An antibody Fv against ribosomal protein L29

The target was 50S ribosomal protein L29 from Desulfosporosinus: MENLSALNKEDLKKRLQRYLDELEELEEERSFVLKQTGLHLPGHTVKKYEAEIQALKESIERVRGEINLRK

The starting antibody Fv was: VH: EVQLVQSGAEVKKPGSSVKVSCKASGGSSKLRFISWVRQAPGQGLEWMGGIVVRVQMPNYAQKFQGRVTITADESTSTAYMELSSLRSEDTAVYYCARIYFRHDLIDIWGQGTLVTVSS VL: NFMLTQPHSVSESPGKTVTISCTRSSGDIGVEFFYWYQQRPGSAPTTVIYRDTERSSGVPDRFSGSIDSSSNSASLTISGLKTEDEADYYCQSYGDSLIYKVFGGGTKLTVL

Predicted starting complex, target first:
Amino acid sequence: MENLSALNKEDLKKRLQRYLDELEELEEERSFVLKQTGLHLPGHTVKKYEAEIQALKESIERVRGEINLRK
Amino acid sequence: EVQLVQSGAEVKKPGSSVKVSCKASGGSSKLRFISWVRQAPGQGLEWMGGIVVRVQMPNYAQKFQGRVTITADESTSTAYMELSSLRSEDTAVYYCARIYFRHDLIDIWGQGTLVTVSS
Amino acid sequence: NFMLTQPHSVSESPGKTVTISCTRSSGDIGVEFFYWYQQRPGSAPTTVIYRDTERSSGVPDRFSGSIDSSSNSASLTISGLKTEDEADYYCQSYGDSLIYKVFGGGTKLTVL
């Protein structure tokens, strides 16, 4: 588990932007796959995308929380 | 920082098969979307197919359908392209390339693998 | 189904400007984005332009891309030519599916 308290504010903002970019990438991938399958995804594939998206959102919340502590 | 490292050059006889590997290493070593492109000597680039790794969904150019198999192993961050029933016109440098879904941008090309098909 | 046609070769002197065209044989050029790749001898290609006009990271601003709907073509323009710009250049777009890449035949740029 990464120690966010060891990062300065500049590095926290870079980390936040990186996670936001990763989330956008994962959402674009999901859209691409949906189009290729005619909007039919197996349930386990849906759950895999949902779990990974949620994990990124939680990481984003942790970084935002740490940035707010520095104000 | 991330690199795609391909397997070494191969010399093959007509009618045989070749399997080229493409391993992501360094930084973020996730494959995401791997495309395979070949280049015959003195000629241009030709798309062969690709794979969305997370969902193991391959797609093939019609020209290669039935002769090419594209696979990936997430646990080793390695993609593979296998071409069967080799002919002399399959002599080419074979490249793998990783694509960001945002902007459909190739961010990294492998170094290429020369496959020579001769008797 | 369509082809992307590029001139076989172009040449120009250092410091000058060159434009490499990429003409779509059928269908409206504006339907899909265009990409440009540079390939130096013995090397893998690298991305120069993505999504018609955007420069890839590290590409100097003397490289630019454009679309001309009236001629149904994309163009790569290189100003202030340098000897290191000598390479093969490929345009690329997408065919009938979202992943089917169509490459132009390539243009050899000679800087003399």

The site was a helical surface on which the acidic Asp21, Glu24, Glu25, Glu28 and Glu29 led into Phe32, Val33 and Gln36, with Lys48, Tyr49 and Glu52 alongside. Target residues have no prefix, whereas H: and L: mark the binder's heavy and light chains, each numbered sequentially. Every variant was compared with its parent, the best design so far. All structures and binding effects were computed rather than measured.

1. Variant H:F101W showed a predicted loss in affinity. In CDR-H3, H:Phe101 had lain against Glu25, Glu28, Glu29 and Phe32. Tryptophan added a hydrogen bond to Glu29 but left Glu28, and neighbouring H:Arg102 lost its salt bridges to Asp21 and Glu25. The larger ring probably disturbed the loop's fit, and it was dropped.

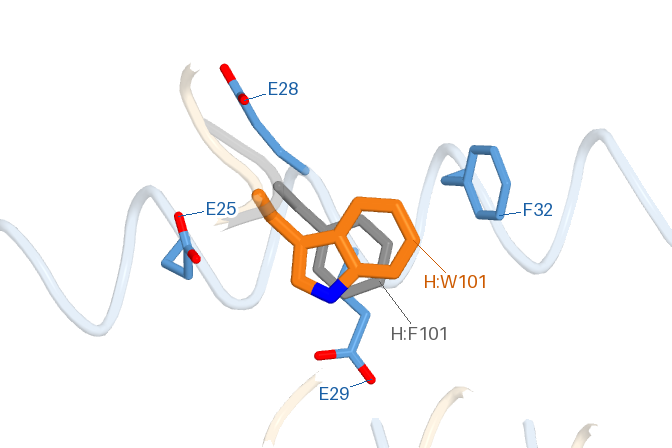
H:F101W is shown with Glu25, Glu28, Glu29 and Phe32, the old side chain in gray, the new in orange and the target residues in blue. These views use one predicted model apiece and draw its polar contacts as dashes; a bond that most other predictions lack is treated as absent in the text.

2. For the L:L98T variant, the modelled interface bound about as well as before. Leucine in CDR-L3 had rested on Phe32, whereas the smaller threonine only grazed Gln36, and H:Val52 gained contact with Val33. The leucine contact appeared dispensable, but the parent stayed.

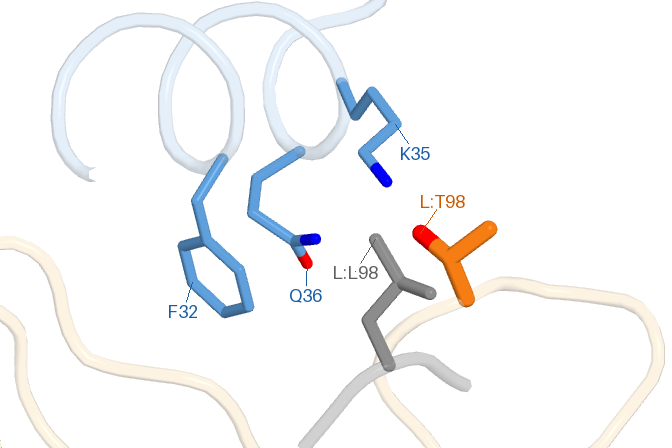
L:L98T is shown with Phe32, Lys35 and Gln36.

3. L:Y94T on the binder raised predicted binding over the parent. Neither residue at this CDR-L3 position made a lasting target contact. H:Val52 reached Val33, but it had also done so in variant 2 without benefit, so the contacts did not explain the gain. This variant became the parent.

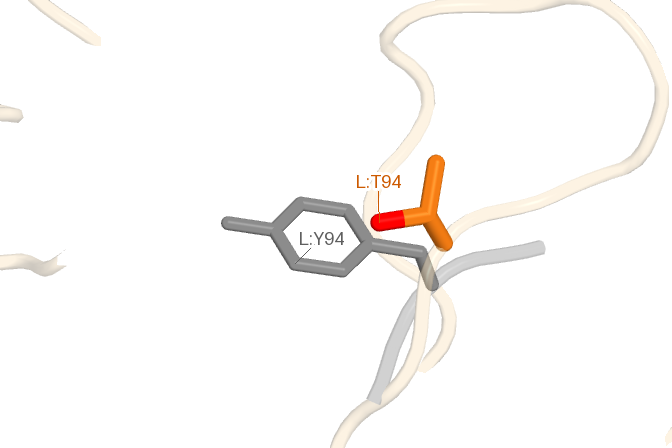
L:Y94T is shown with no target residue near enough to draw.

4. Variant H:F101N with L:I99F showed a large loss in computed affinity. H:Phe101 had spanned the helix from Glu25 to Phe32, and L:Ile99 had met Phe32 and Gln36. The variant could not be placed reliably on the target and was discarded. Exchanging a broad ring for a small amide may have been costly, but the two mutations were not separated here.

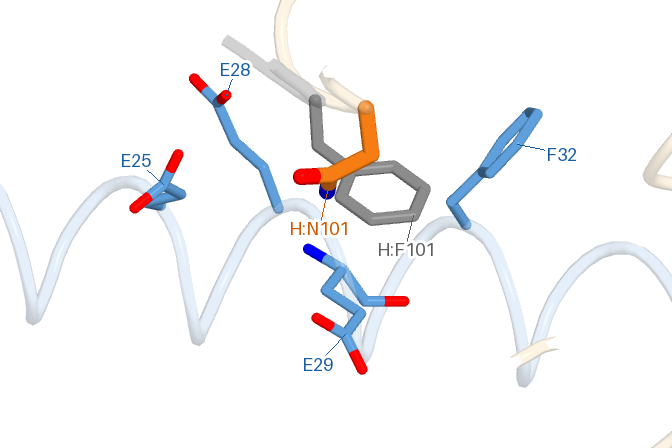
H:F101N is shown with Glu25, Glu28, Glu29 and Phe32.

5. For the variant pairing L:S97T with L:L98F, predicted binding was essentially unchanged. Both original residues had only brushed Gln36. Threonine made no persistent contact, and phenylalanine merely skimmed Phe32 and Gln36, suggesting that the added bulk buried little surface. Neither was kept.

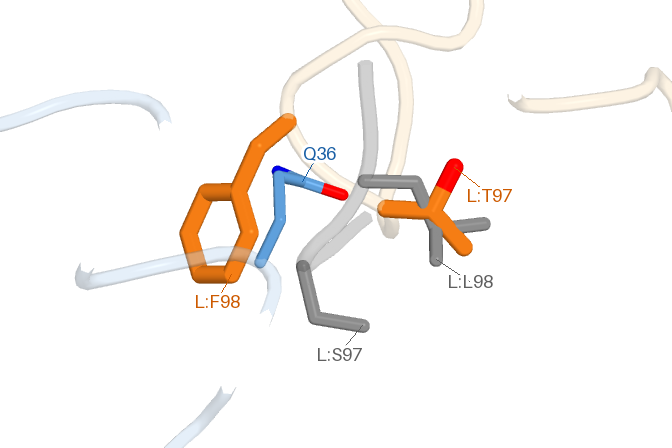
L:S97T and L:L98F are shown with Gln36.

6. H:F101W, now on the parent carrying L:Y94T, sent predicted binding sharply down. Tryptophan retained the phenylalanine's packing partners but lost the backbone hydrogen bond to Glu25. In CDR-H2, H:Val52 left Glu29 and Phe32, and H:Val55 left Val33. New contacts, including a salt bridge from H:Arg102 to Glu28, evidently did not compensate. The ring again seemed too large, and the parent stood.

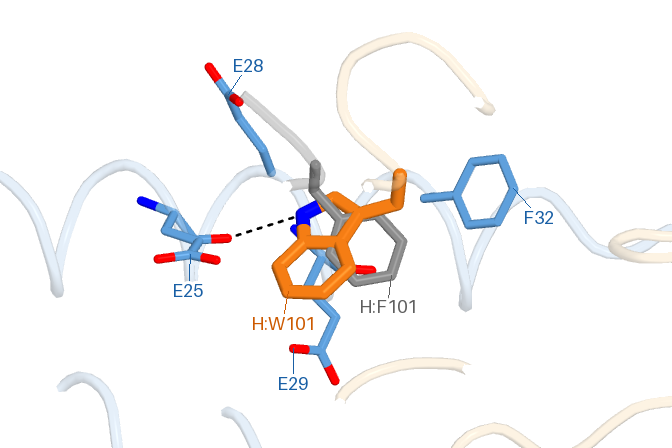
H:F101W is shown among Glu25, Glu28, Glu29 and Phe32.

7. Variant H:F33W with H:F101L suffered a large predicted loss in affinity. Both phenylalanines had touched the target's Phe32, and their replacement left no dependable model of the complex. Crowding by tryptophan in CDR-H1, loss of the flat ring in CDR-H3, or both could have been responsible. The pair was rejected.

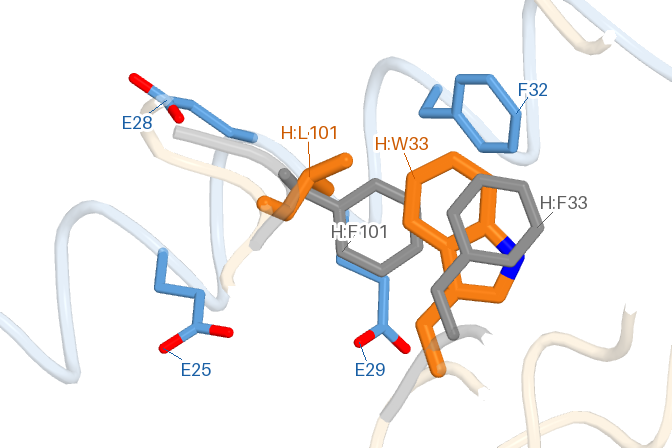
H:F33W and H:F101L are shown with Glu25, Glu28, Glu29 and Phe32.

8. For the H:Y100V variant, the interface was predicted to bind much as the parent's did. Tyrosine had leaned on Glu25, which valine scarcely reached, and H:Val52 lost Val33. This ring apparently contributed little, and the parent was retained.

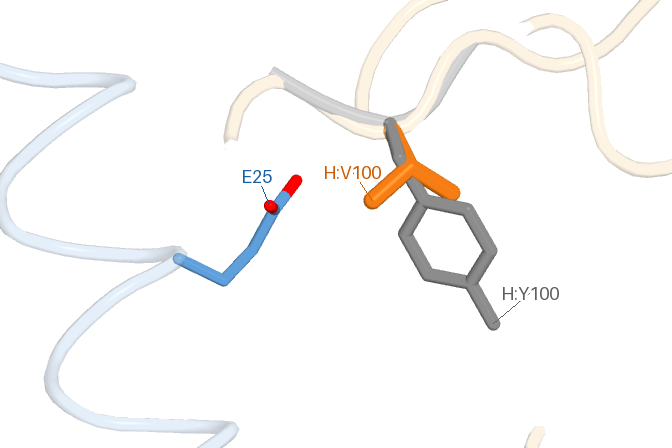
H:Y100V is shown with Glu25.

9. H:M57L and L:L98T together moved computed binding above the parent. Methionine had packed against Val33 and Gln36, which leucine touched only lightly. L:Thr98 brushed Phe32 as well as Gln36, the one residue its predecessor had grazed. These faint contacts offered no clear explanation. L:L98T had been neutral on an earlier parent, but H:M57L was not tested alone, so the credit stayed with the pair. Both were carried forward.

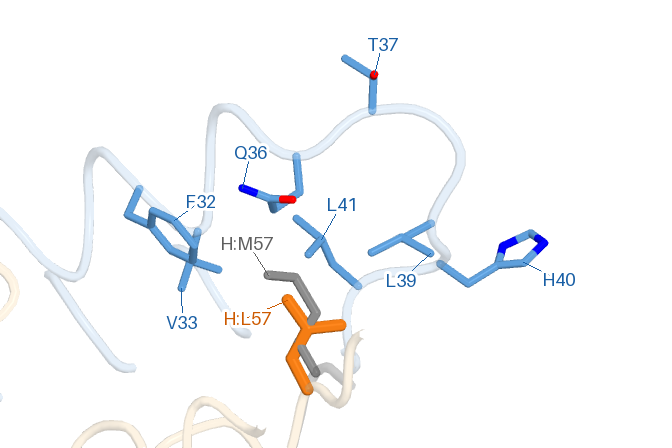
H:M57L is shown with target residues including Phe32, Val33, Gln36 and Leu41.

10. Variant H:R32G with H:R102G gave a loss in modelled affinity. Both arginines had formed salt bridges to Glu25, and H:Arg102 another to Asp21. Of the glycines, only H:Gly102 held a contact, a backbone hydrogen bond to Glu28, while H:Phe101 lost its bond to Glu25. Lost charge pairing and looser loops were both plausible causes, and the mutations were dropped.

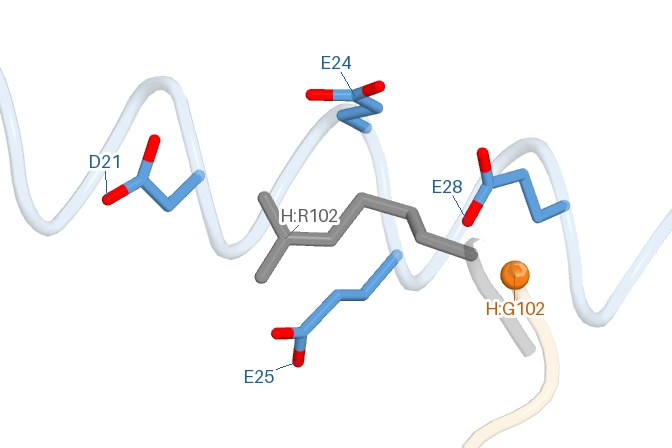
H:R102G is shown with Asp21, Glu24, Glu25 and Glu28.

11. For the L:S97N variant, predicted binding hardly differed. Serine had just reached Gln36, and asparagine found no regular partner, as might be expected at the rim of an interface. The parent remained.

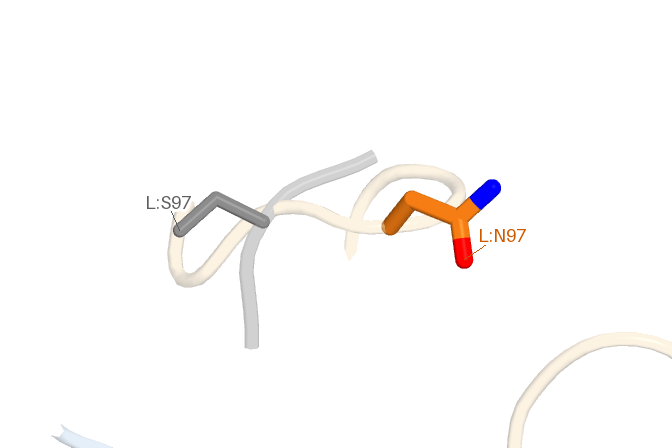
L:S97N is shown with the old binder laid onto the new pose and no target residue near enough to draw.

12. H:Y100I on the binder left computed binding level with the parent. Like valine, isoleucine reduced the packing on Glu25 to a glancing touch. H:Arg32 also lost its salt bridge to Glu25, suggesting that this pairing was not essential. The mutation was not adopted.

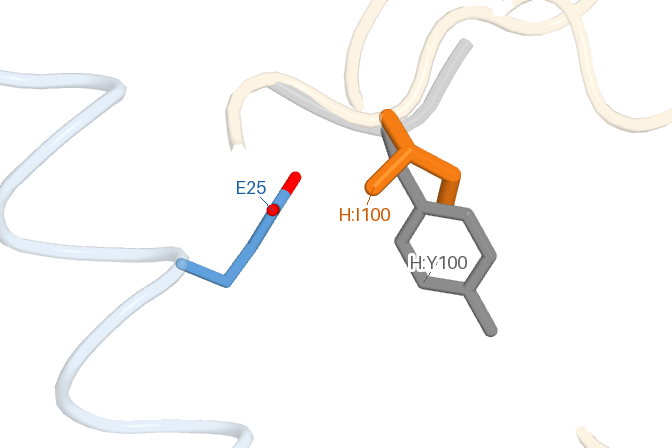
H:Y100I is shown with Glu25.

13. Variant H:R54W produced no appreciable change in predicted affinity. Arginine had formed salt bridges to Glu29 and Glu52. Tryptophan gave these up but lay against Leu26, Lys48, Tyr49 and Glu52, with a backbone hydrogen bond to Lys48, while H:Arg32 switched its salt bridge from Glu25 to Glu29. The new interactions may have offset those lost, and the parent was kept.

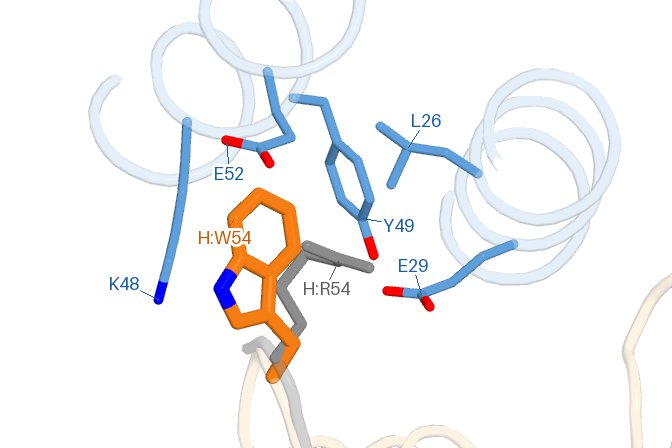
H:R54W is shown with Leu26, Glu29, Lys48, Tyr49 and Glu52.

14. For the L:I99F variant, the modelled interface bound better. Phenylalanine met Phe32 and Gln36 as isoleucine had, but adjacent L:Thr98 now packed against Lys35 and hydrogen-bonded to Gln36. The ring may have seated CDR-L3 more closely on the helix. The result also pointed to H:F101N as the likelier cause of the loss in variant 4. This variant became the parent.

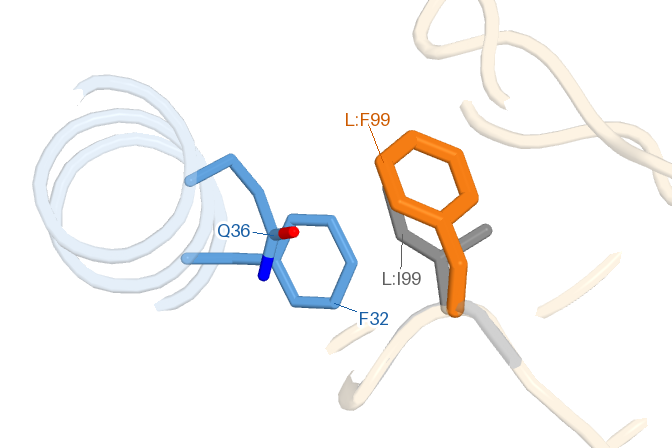
L:I99F is shown with Phe32 and Gln36.

15. L:T98Q on the binder left predicted binding flat against the parent. Glutamine preserved the packing on Phe32 and Lys35 but not the hydrogen bond to Gln36, so that bond alone was unlikely to explain the preceding gain. Threonine was retained.

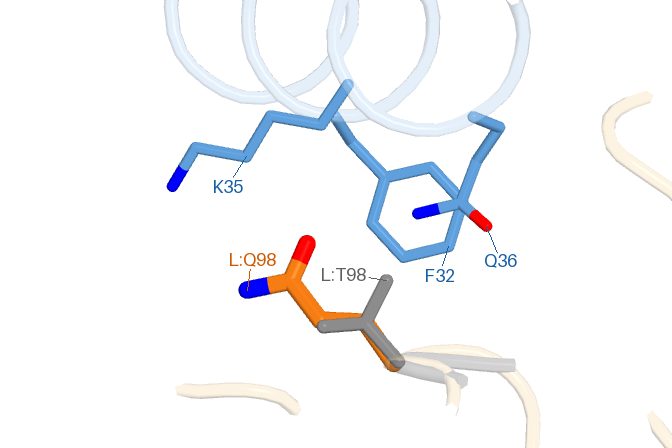
L:T98Q is shown with Phe32, Lys35 and Gln36.

The best design was variant 14, carrying H:M57L, L:Y94T, L:L98T and L:I99F. It was predicted to bind far better than the starting Fv, with moderate confidence in the modelled interface.

Its sequence was: VH: EVQLVQSGAEVKKPGSSVKVSCKASGGSSKLRFISWVRQAPGQGLEWMGGIVVRVQLPNYAQKFQGRVTITADESTSTAYMELSSLRSEDTAVYYCARIYFRHDLIDIWGQGTLVTVSS VL: NFMLTQPHSVSESPGKTVTISCTRSSGDIGVEFFYWYQQRPGSAPTTVIYRDTERSSGVPDRFSGSIDSSSNSASLTISGLKTEDEADYYCQSTGDSTFYKVFGGGTKLTVL

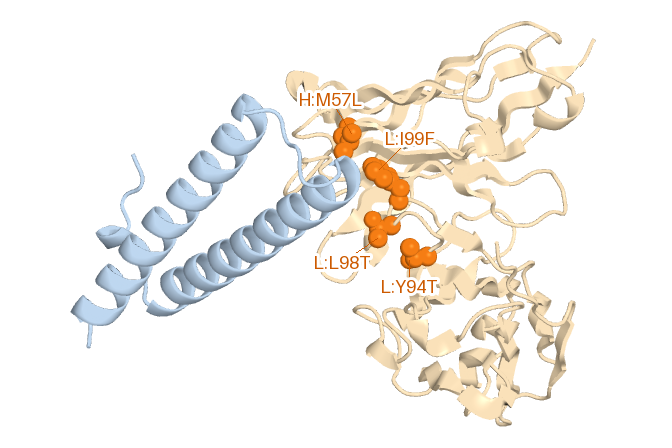
The final complex is shown with the target in pale blue, the binder in pale orange and the side chains that differ from the start as orange spheres.

The predictions favored a binder that gathered nonpolar side chains around Phe32 and Val33 and met the acidic stretch with positive charge. H:Phe33, H:Val52, H:Val55, H:Phe101 and L:Phe99 supplied the packing, while H:Arg32 and H:Arg102 paired with Glu25, the latter also with Asp21. Either arginine or tryptophan served at H:54, facing Lys48 and Tyr49. L:Thr94 and the combination of H:Leu57 with L:Thr98 were also favored, for unclear reasons, whereas H:100, L:97 and L:98 tolerated several side chains. The changes to avoid were removing H:Arg32 and H:Arg102 together and replacing H:Phe101, since every variant lacking that phenylalanine was predicted to bind worse.